# Side-chain swaps in a minibinder against flagellar FliJ

The target is the flagellar protein FliJ from Croceicoccus.

Target sequence: MKPDPAILRRLQRLERVREVARRSAAMQMAEAEGTLGQLLTLRDRTRDMAGGYRTAEAGMEGGDLRRITAFVDGVGRLTRQTEQDIDIARSRADARRGELLTADRRLSHVSERVEAQRKALSAEKPAEASARRRNWHRT

Starting binder sequence: DSDDDDGDDDAADRLLGPMIMEFTEILMDTVSNRARIARETGSEVAKNRAKLLIRRFLNVINGV

Co-folded model of the target and the binder:
């Protein structure tokens, strides 16, 4: 296939666009995973706190038990609400991972085409390619 | 003569105070991180999630 500098320039522009898209997808995945991690930590901390207080609650008598029971029940409700949020956040993180994998594949495909065009153009001008390669190795 | 409110009420105050403080610390850790992300990124989603968490926290406290 005959190399064409105009094709290389168009491929390089597409490669740059797909690099930006991949970076954006990576940032979105990191945000989704961070959100999931925060929710898991919140769920674990509130669940463990409520569980410890339910054990202490079982040894209690009297009117003060009502206020402590209400608090422990409220923390339990918050934990359950957080578990629902975790289900959503996990699905969102999974979706962002798929989007990043797609962006990676699209970038890799264009980058392979760019490299093939570069090699074909270098084969047409070996003296310039050799001089450039020599300078590169010295830096 | 003494304004003695001891016994069950005093025991609950000893336990409930630390319980609320621990819960508040968990909330503040979570909210601070979400608020920082909202400020740094301009994310309306992060801001709304922090507001929702604060509301859920207040519902727990107001039920005591």
């Amino acid at each position: 296939m005959k190399p064409d500098p105009a094709i290389l320039r168009r491929l390089q522009r597409l490669e740059r666009v797909r690099e930006v898209a991949r970076r954006s997808a990576a940032m979105q995945m990191a945000e989704a995973e961070g959100t999931l991690g925060q929710l898991l930590t919140l769920r674990d901390r509130t669940r463990d706190m409520a569980g410890g207080y339910r054990t202490a609650e079982a040894g209690m008598e009297g009117g003060d038990l009502r206020r402590i029971t209400a608090f422990v029940d409220g923390v339990g409700r918050l934990t359950r609400q957080t578990e629902q949020d975790i289900d959503i956040a996990r699905s969102r993180a999974d979706a962002r991972r798929g989007e990043l994998l797609t962006a990676d594949r699209r970038l890799s495909h264009v980058s392979e085409r760019v490299e093939a065009q570069r090699k074909a153009l270098s084969a047409e001008k070996p003296a310039e390619a050799s001089a450039r390669r020599r300078n590169w190795h010295r830096t | 003569d003494s304004d003695d409110d001891d016994g069950d009420d005093d025991a609950a105050d000893r336990l409930l105070g630390p319980m609320i403080m621990e819960f508040t610390e968990i909330l503040m850790d979570t909210v601070s991180n979400r608020a920082r992300i909202a400020r740094e990124t301009g994310s309306e989603v992060a801001k709304n999630r922090a507001k929702l968490l604060i509301r859920r926290f207040l519902n727990v406290i107001n039920g005591v």

All structures and outcomes here are computed predictions, not measurements, and real binding may differ.

## Phenylalanine in place of Glu22

The binder's Glu22 lies against target Met49 and hydrogen-bonds to target Tyr53. With phenylalanine here, the design ranks level with its parent, the best design so far, and the swap is dropped. The ring keeps the Met49 contact without the hydrogen bond, suggesting that this bond is replaceable.

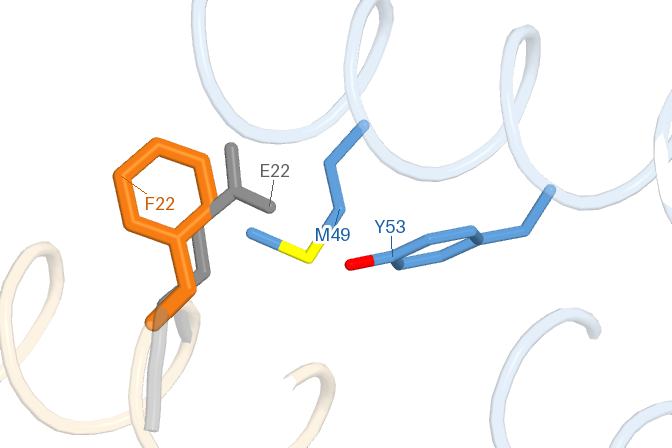
Phenylalanine (orange) in place of Glu22 (gray), with target Met49 and Tyr53 (blue). Dashes in these pictures mark polar contacts in a single prediction; some don't hold up in repeat predictions, and the text doesn't count them.

## Lysine in place of Arg56

On the binder's second helix, Arg56 touches target Leu78, hydrogen-bonds to Gln81 and forms a salt bridge with Asp85. Lysine is predicted to weaken binding. It retains Leu78 and the salt bridge but loses Gln81, and binder Ile20 leaves target Phe71. Charge alone apparently cannot replace arginine's longer reach and broader tip.

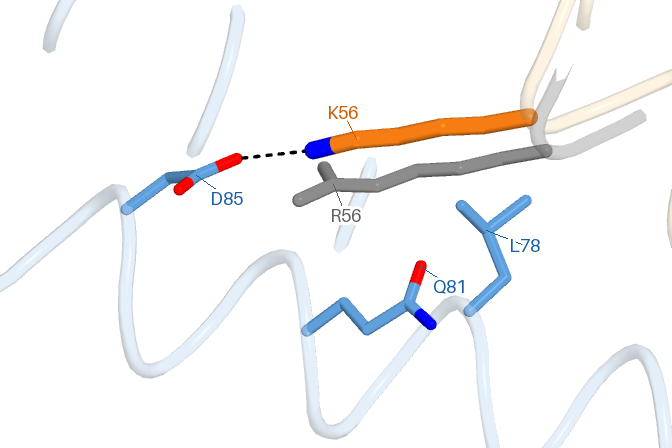
Lysine in place of Arg56, with target Leu78, Gln81 and Asp85.

## Valine in place of Leu15

Leu15, on the binder's first helix, rests on target Met60 and Ile68. Shortening it to valine leaves the ranking essentially unchanged, and leucine stays. Valine reaches both partners, which probably explains the tolerance.

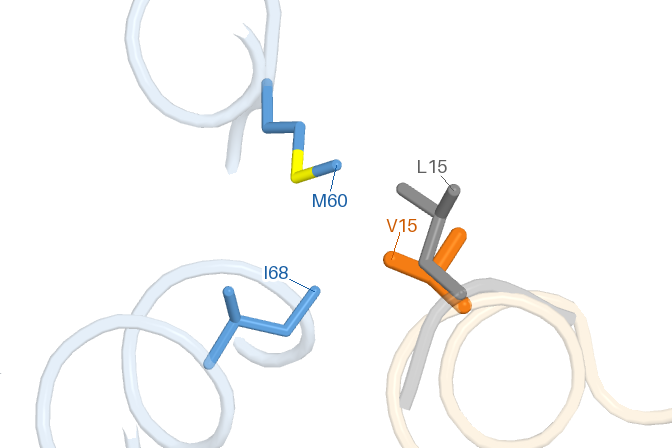
Valine in place of Leu15, with target Met60 and Ile68.

## Glutamine in place of Leu16

The binder's Leu16 packs against target Arg67 and Phe71. The glutamine design is a far poorer predicted binder. Gln16 only grazes Arg67, and Phe71 also loses binder Ile20 and Val64. A polar amide seems to unsettle the whole nonpolar cluster around this ring.

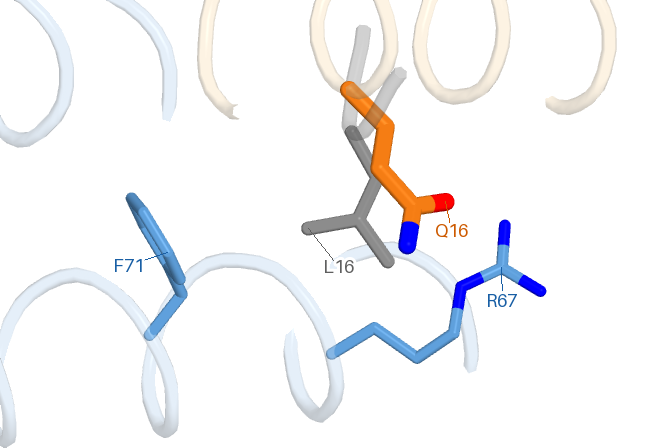
Glutamine in place of Leu16, with target Arg67 and Phe71.

## Tyrosine in place of Phe23

Binder Phe23 sits among target Met49, Phe71, Val75 and Leu78. Tyrosine, which adds only a hydroxyl, is computed to be unfavorable. Its ring keeps Met49 and Leu78 and meets Thr46, but leaves Phe71 and Val75. The likely cause is the cost of accommodating a polar group in a greasy pocket.

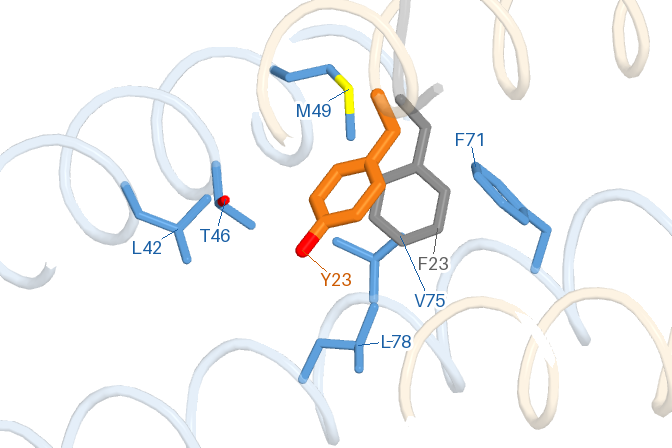
Tyrosine in place of Phe23, with target Leu42, Thr46, Met49, Phe71, Val75 and Leu78.

## Tryptophan in place of Ile20

The binder's Ile20 has one partner, target Phe71. With tryptophan, the design ranks lower. The indole finds no lasting contact, and binder Leu16 also parts from Phe71, so the ring may be too bulky for this cluster.

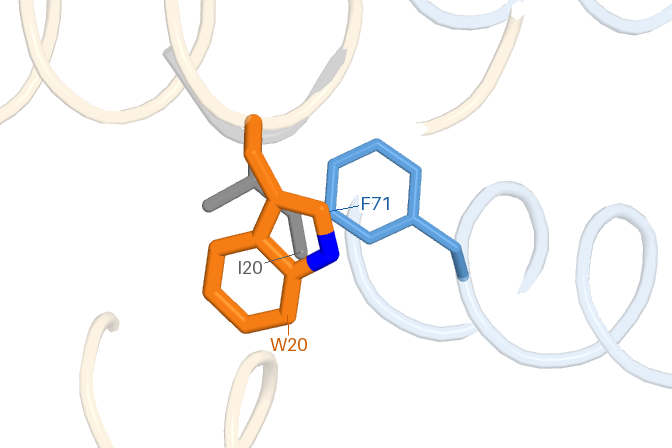
Tryptophan in place of Ile20, with target Phe71.

## Leucine in place of Asp9 and valine in place of Leu27

Neither Asp9 nor Leu27 of the binder holds a steady contact with the target. Together, leucine at 9 and valine at 27 give a better predicted binder, which becomes the parent. The new side chains also lack steady contacts, while binder Phe23 gains target Thr46 and binder Arg56 loses its hydrogen bond to Gln81. These shifts do not clearly explain the gain, and this design alone cannot assign it to either swap.

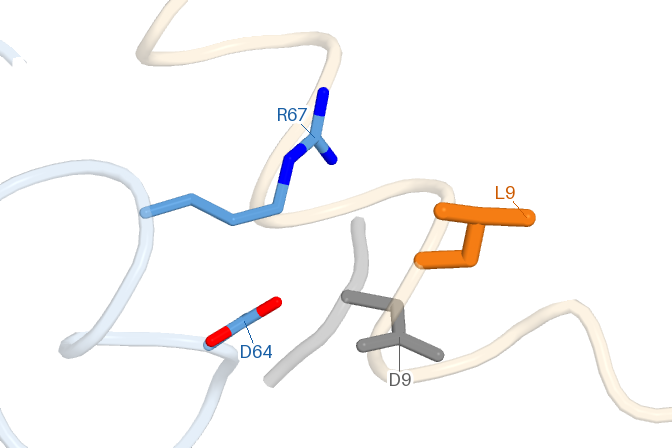
Leucine in place of Asp9, with target Asp64 and Arg67.

## Glutamine in place of Asp13

Binder Asp13 forms a salt bridge with target Arg67. Uncharged glutamine is computed to make little difference and is not kept. Gln13 has no stable partner, implying that the bridge contributes little, as is common for ion pairs exposed to water.

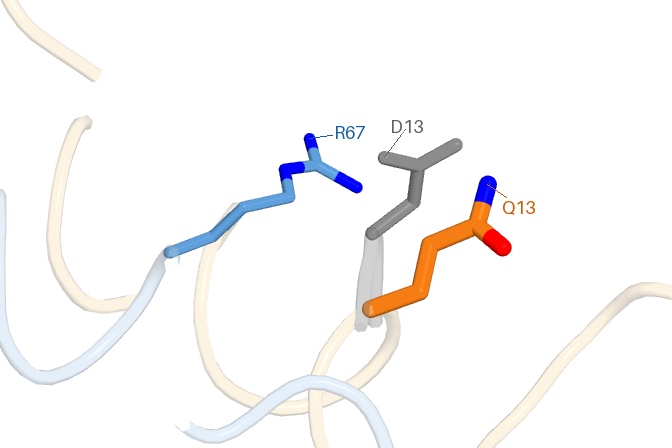
Glutamine in place of Asp13, with target Arg67.

## Isoleucine in place of Leu9 and leucine in place of Val60

In the parent, Leu9 makes no steady contact, whereas Val60 meets target Phe71, Gly74 and Leu78. The double swap ranks lower. Ile9 remains unengaged, and Leu60 trades Leu78 for Val75. A larger side chain may fit poorly against the target helix at Gly74, although the two swaps are not tested separately.

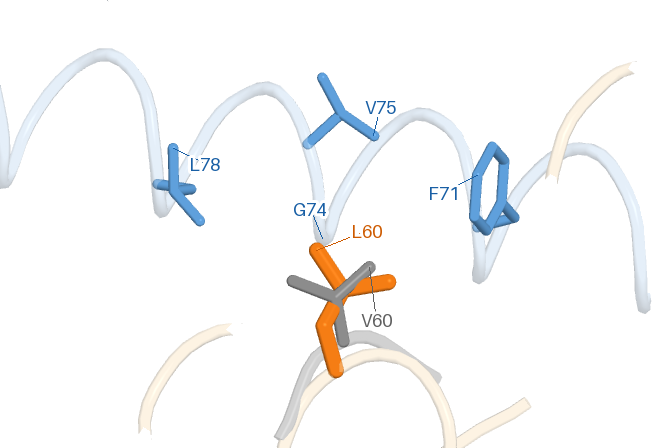
Leucine in place of Val60, with target Phe71, Gly74, Val75 and Leu78.

## Aspartate in place of Leu9

This swap returns the binder's unengaged Leu9 to aspartate while retaining Val27. The ranking holds steady, and the parent keeps leucine. Asp9 merely brushes target Asp64. The earlier gain therefore probably owes more to Val27, perhaps through packing within the binder.

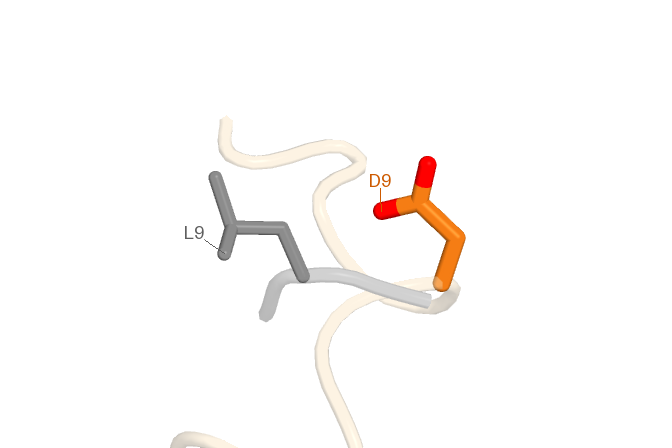
Aspartate in place of Leu9, with the old binder laid onto the new pose.

## Glycine in place of Asp8 and leucine in place of Pro18

Binder Asp8 has no steady partner, and Pro18 lightly touches target Tyr53. Swapping both is computed to be neutral, so neither change is kept. Gly8 stays free of the target, and Leu18 only skims Tyr53. Removing a proline often steadies a helix, but no net benefit appears in this pairing.

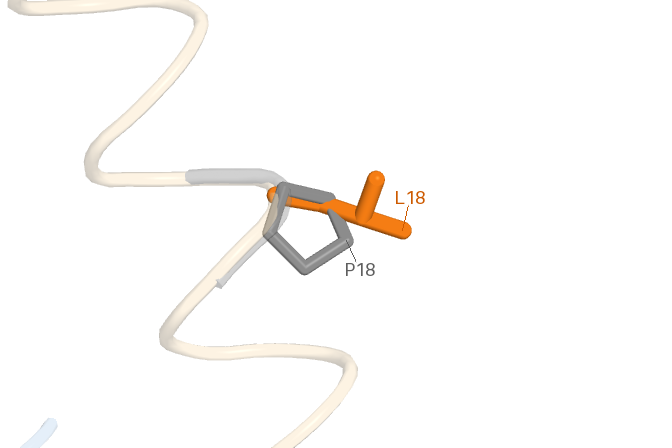
Leucine in place of the binder's Pro18.

## Lysine in place of Leu15

Lysine brings a charge to the spot where binder Leu15 meets target Met60 and Ile68. Predicted binding is about the same, and the parent stands. Both contacts persist, presumably because lysine's hydrocarbon stem does the packing while its amine stays in water.

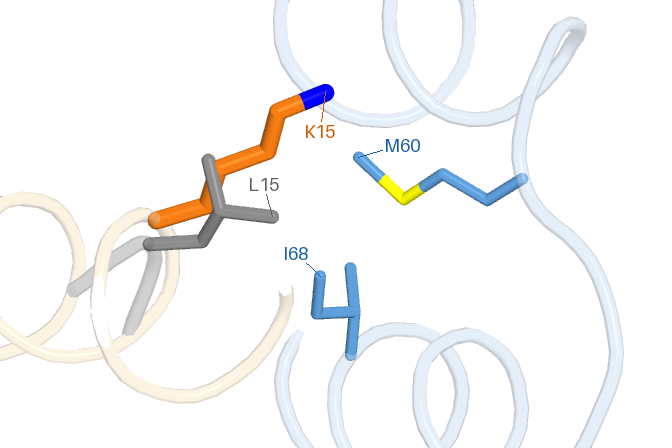
Lysine in place of Leu15, with target Met60 and Ile68.

## Methionine in place of Arg49

Arg49, on the binder's second helix, makes only glancing contact with target Leu39. Methionine is predicted to strengthen binding and is carried forward. It settles against target Thr35 and Leu39, while binder Asn33 reaches target Gln38 and binder Arg34 hydrogen-bonds to Thr35. A flexible, nonpolar side chain likely suits the leucine surface better than a charged one.

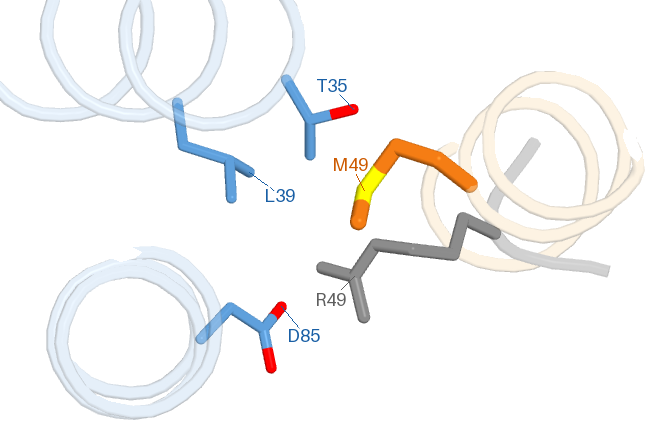
Methionine in place of Arg49, with target Thr35, Leu39 and Asp85.

## Serine in place of Asp10 and glutamate in place of Asp13

The binder's Asp10 lacks a steady partner, and Asp13 pairs with target Arg67. With both swaps, the design ranks alongside the parent and is set aside. Ser10 touches target Asp64 and Glu13 preserves the salt bridge, consistent with a permissive edge of the interface.

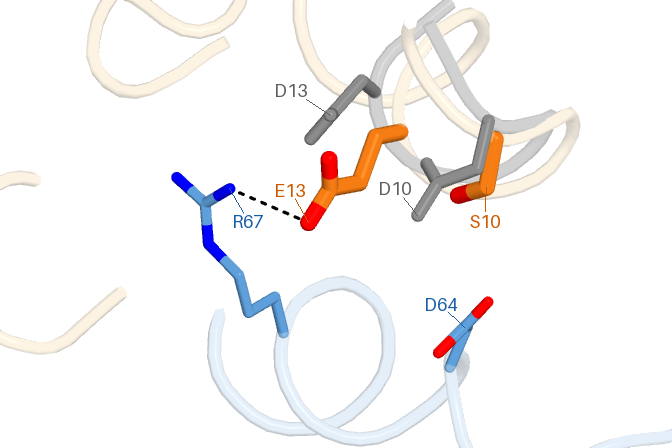
Serine in place of Asp10 and glutamate in place of Asp13, with target Asp64 and Arg67.

## Leucine in place of Arg34

Binder Arg34 donates a hydrogen bond to target Thr35. The leucine design ranks higher and becomes the parent. Leu34 lies against target Thr35 and Gln38, and binder Thr30 gains target Gln38 and Leu42. Farther away, binder Asp8 meets target Gly62. Packing on the carbon atoms of polar residues seems to be worth more here than the lost hydrogen bond.

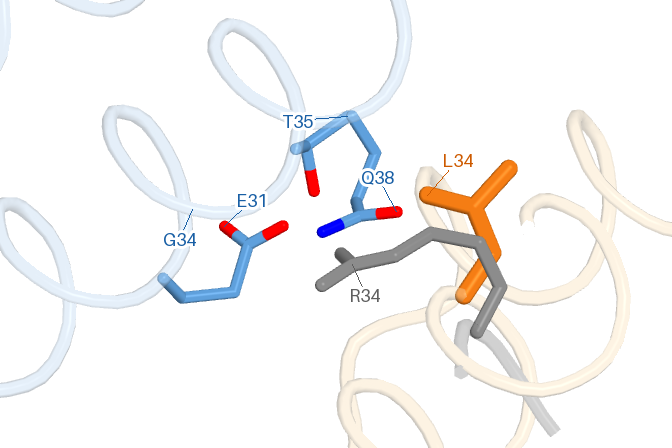
Leucine in place of Arg34, with target Glu31, Gly34, Thr35 and Gln38.

## Lysine in place of Thr41

Near the end of the binder's first helix, Thr41 leans on target Glu31. Lysine has no clear effect on predicted binding and is not adopted. It touches Glu31 without forming a salt bridge, which may be why the complementary charge brings no advantage.

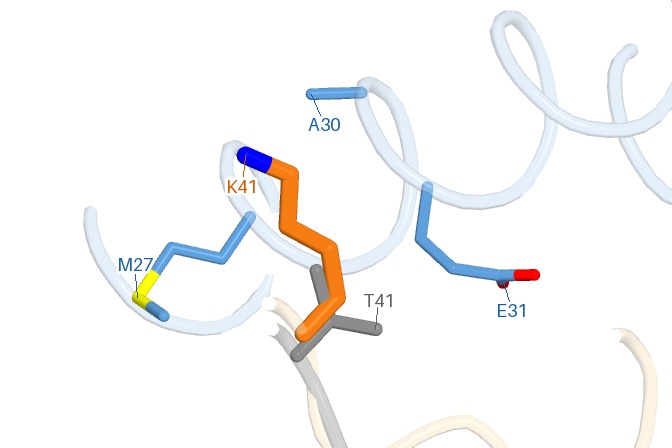
Lysine in place of Thr41, with target Met27, Ala30 and Glu31.

## Serine in place of both Asp13 and Ala46

Binder Asp13 pairs with target Arg67, while Ala46 just reaches target Glu31 and Thr35. The two serines are computed to be neutral, leaving the parent in place. Ser13 gives up the salt bridge, and Ser46 hydrogen-bonds to Glu31 and Thr35. Loss and gain may cancel, or both may be small, as the neutral glutamine swap at 13 suggests.

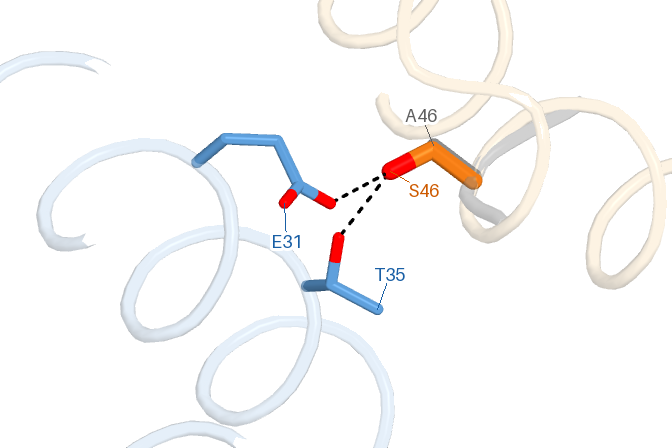
Serine in place of Ala46, with target Glu31 and Thr35.

## Alanine in place of Val64

The binder's C-terminal Val64 rests on target Phe71. Trimming it to alanine scarcely moves the ranking, and valine is retained. Ala64 still reaches the ring and binder Val60 regains target Leu78, so a methyl group appears sufficient here.

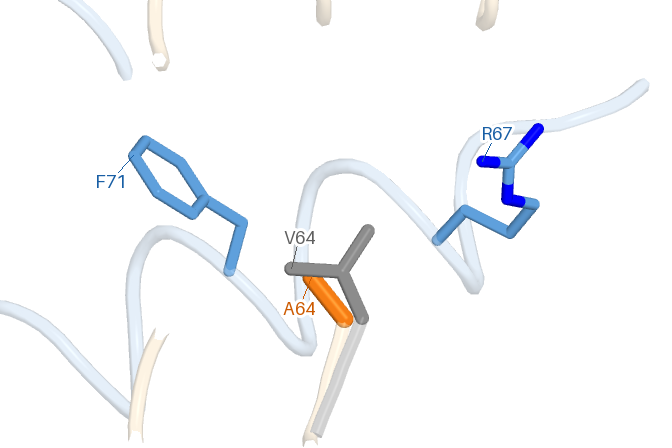
Alanine in place of Val64, with target Arg67 and Phe71.

## Glycine in place of Asp8

In the current parent, Asp8 touches target Gly62 and Gly63 and hydrogen-bonds to the Gly63 backbone. The glycine design ranks about the same and is not carried forward. All these contacts disappear, suggesting that the hold on this target loop adds little.

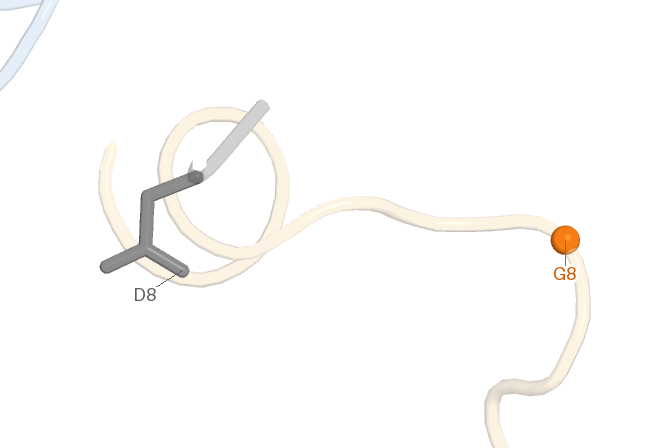
Glycine in place of Asp8, with the old binder laid onto the new pose.

## The resulting design and what FliJ favors

The best design carries leucine in place of Asp9, valine in place of Leu27, leucine in place of Arg34 and methionine in place of Arg49. It is a far better predicted binder than the start, and its interface is modelled with confidence.

Final sequence: DSDDDDGDLDAADRLLGPMIMEFTEIVMDTVSNLARIARETGSEVAKNMAKLLIRRFLNVINGV

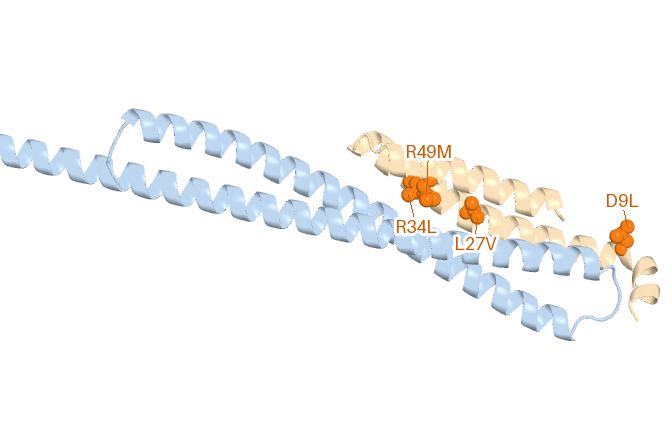
The final complex, with the target pale blue, the binder pale orange and side chains that differ from the start as orange spheres.

The predictions favor a closely fitted nonpolar core around target Phe71, built from binder Leu16, Ile20 and Phe23, with the unvaried Met19 alongside. Arginine is preferred to lysine at binder position 56, where it spans target Leu78, Gln81 and Asp85. Near target Thr35, Gln38 and Leu39, leucine at binder position 34 and methionine at 49 outrank arginine. In the final model, that methionine touches target Leu39 and Asp85. Valine at 27 appears to help indirectly.

Binder positions 8, 9, 10, 13, 15, 22, 41 and 64 tolerate the swaps tried, and individual polar contacts there seem to count for little. The predictions argue against polarity in the core, above all at 16 and also at 23, against tryptophan's bulk at 20 and, less certainly, against enlarging Val60.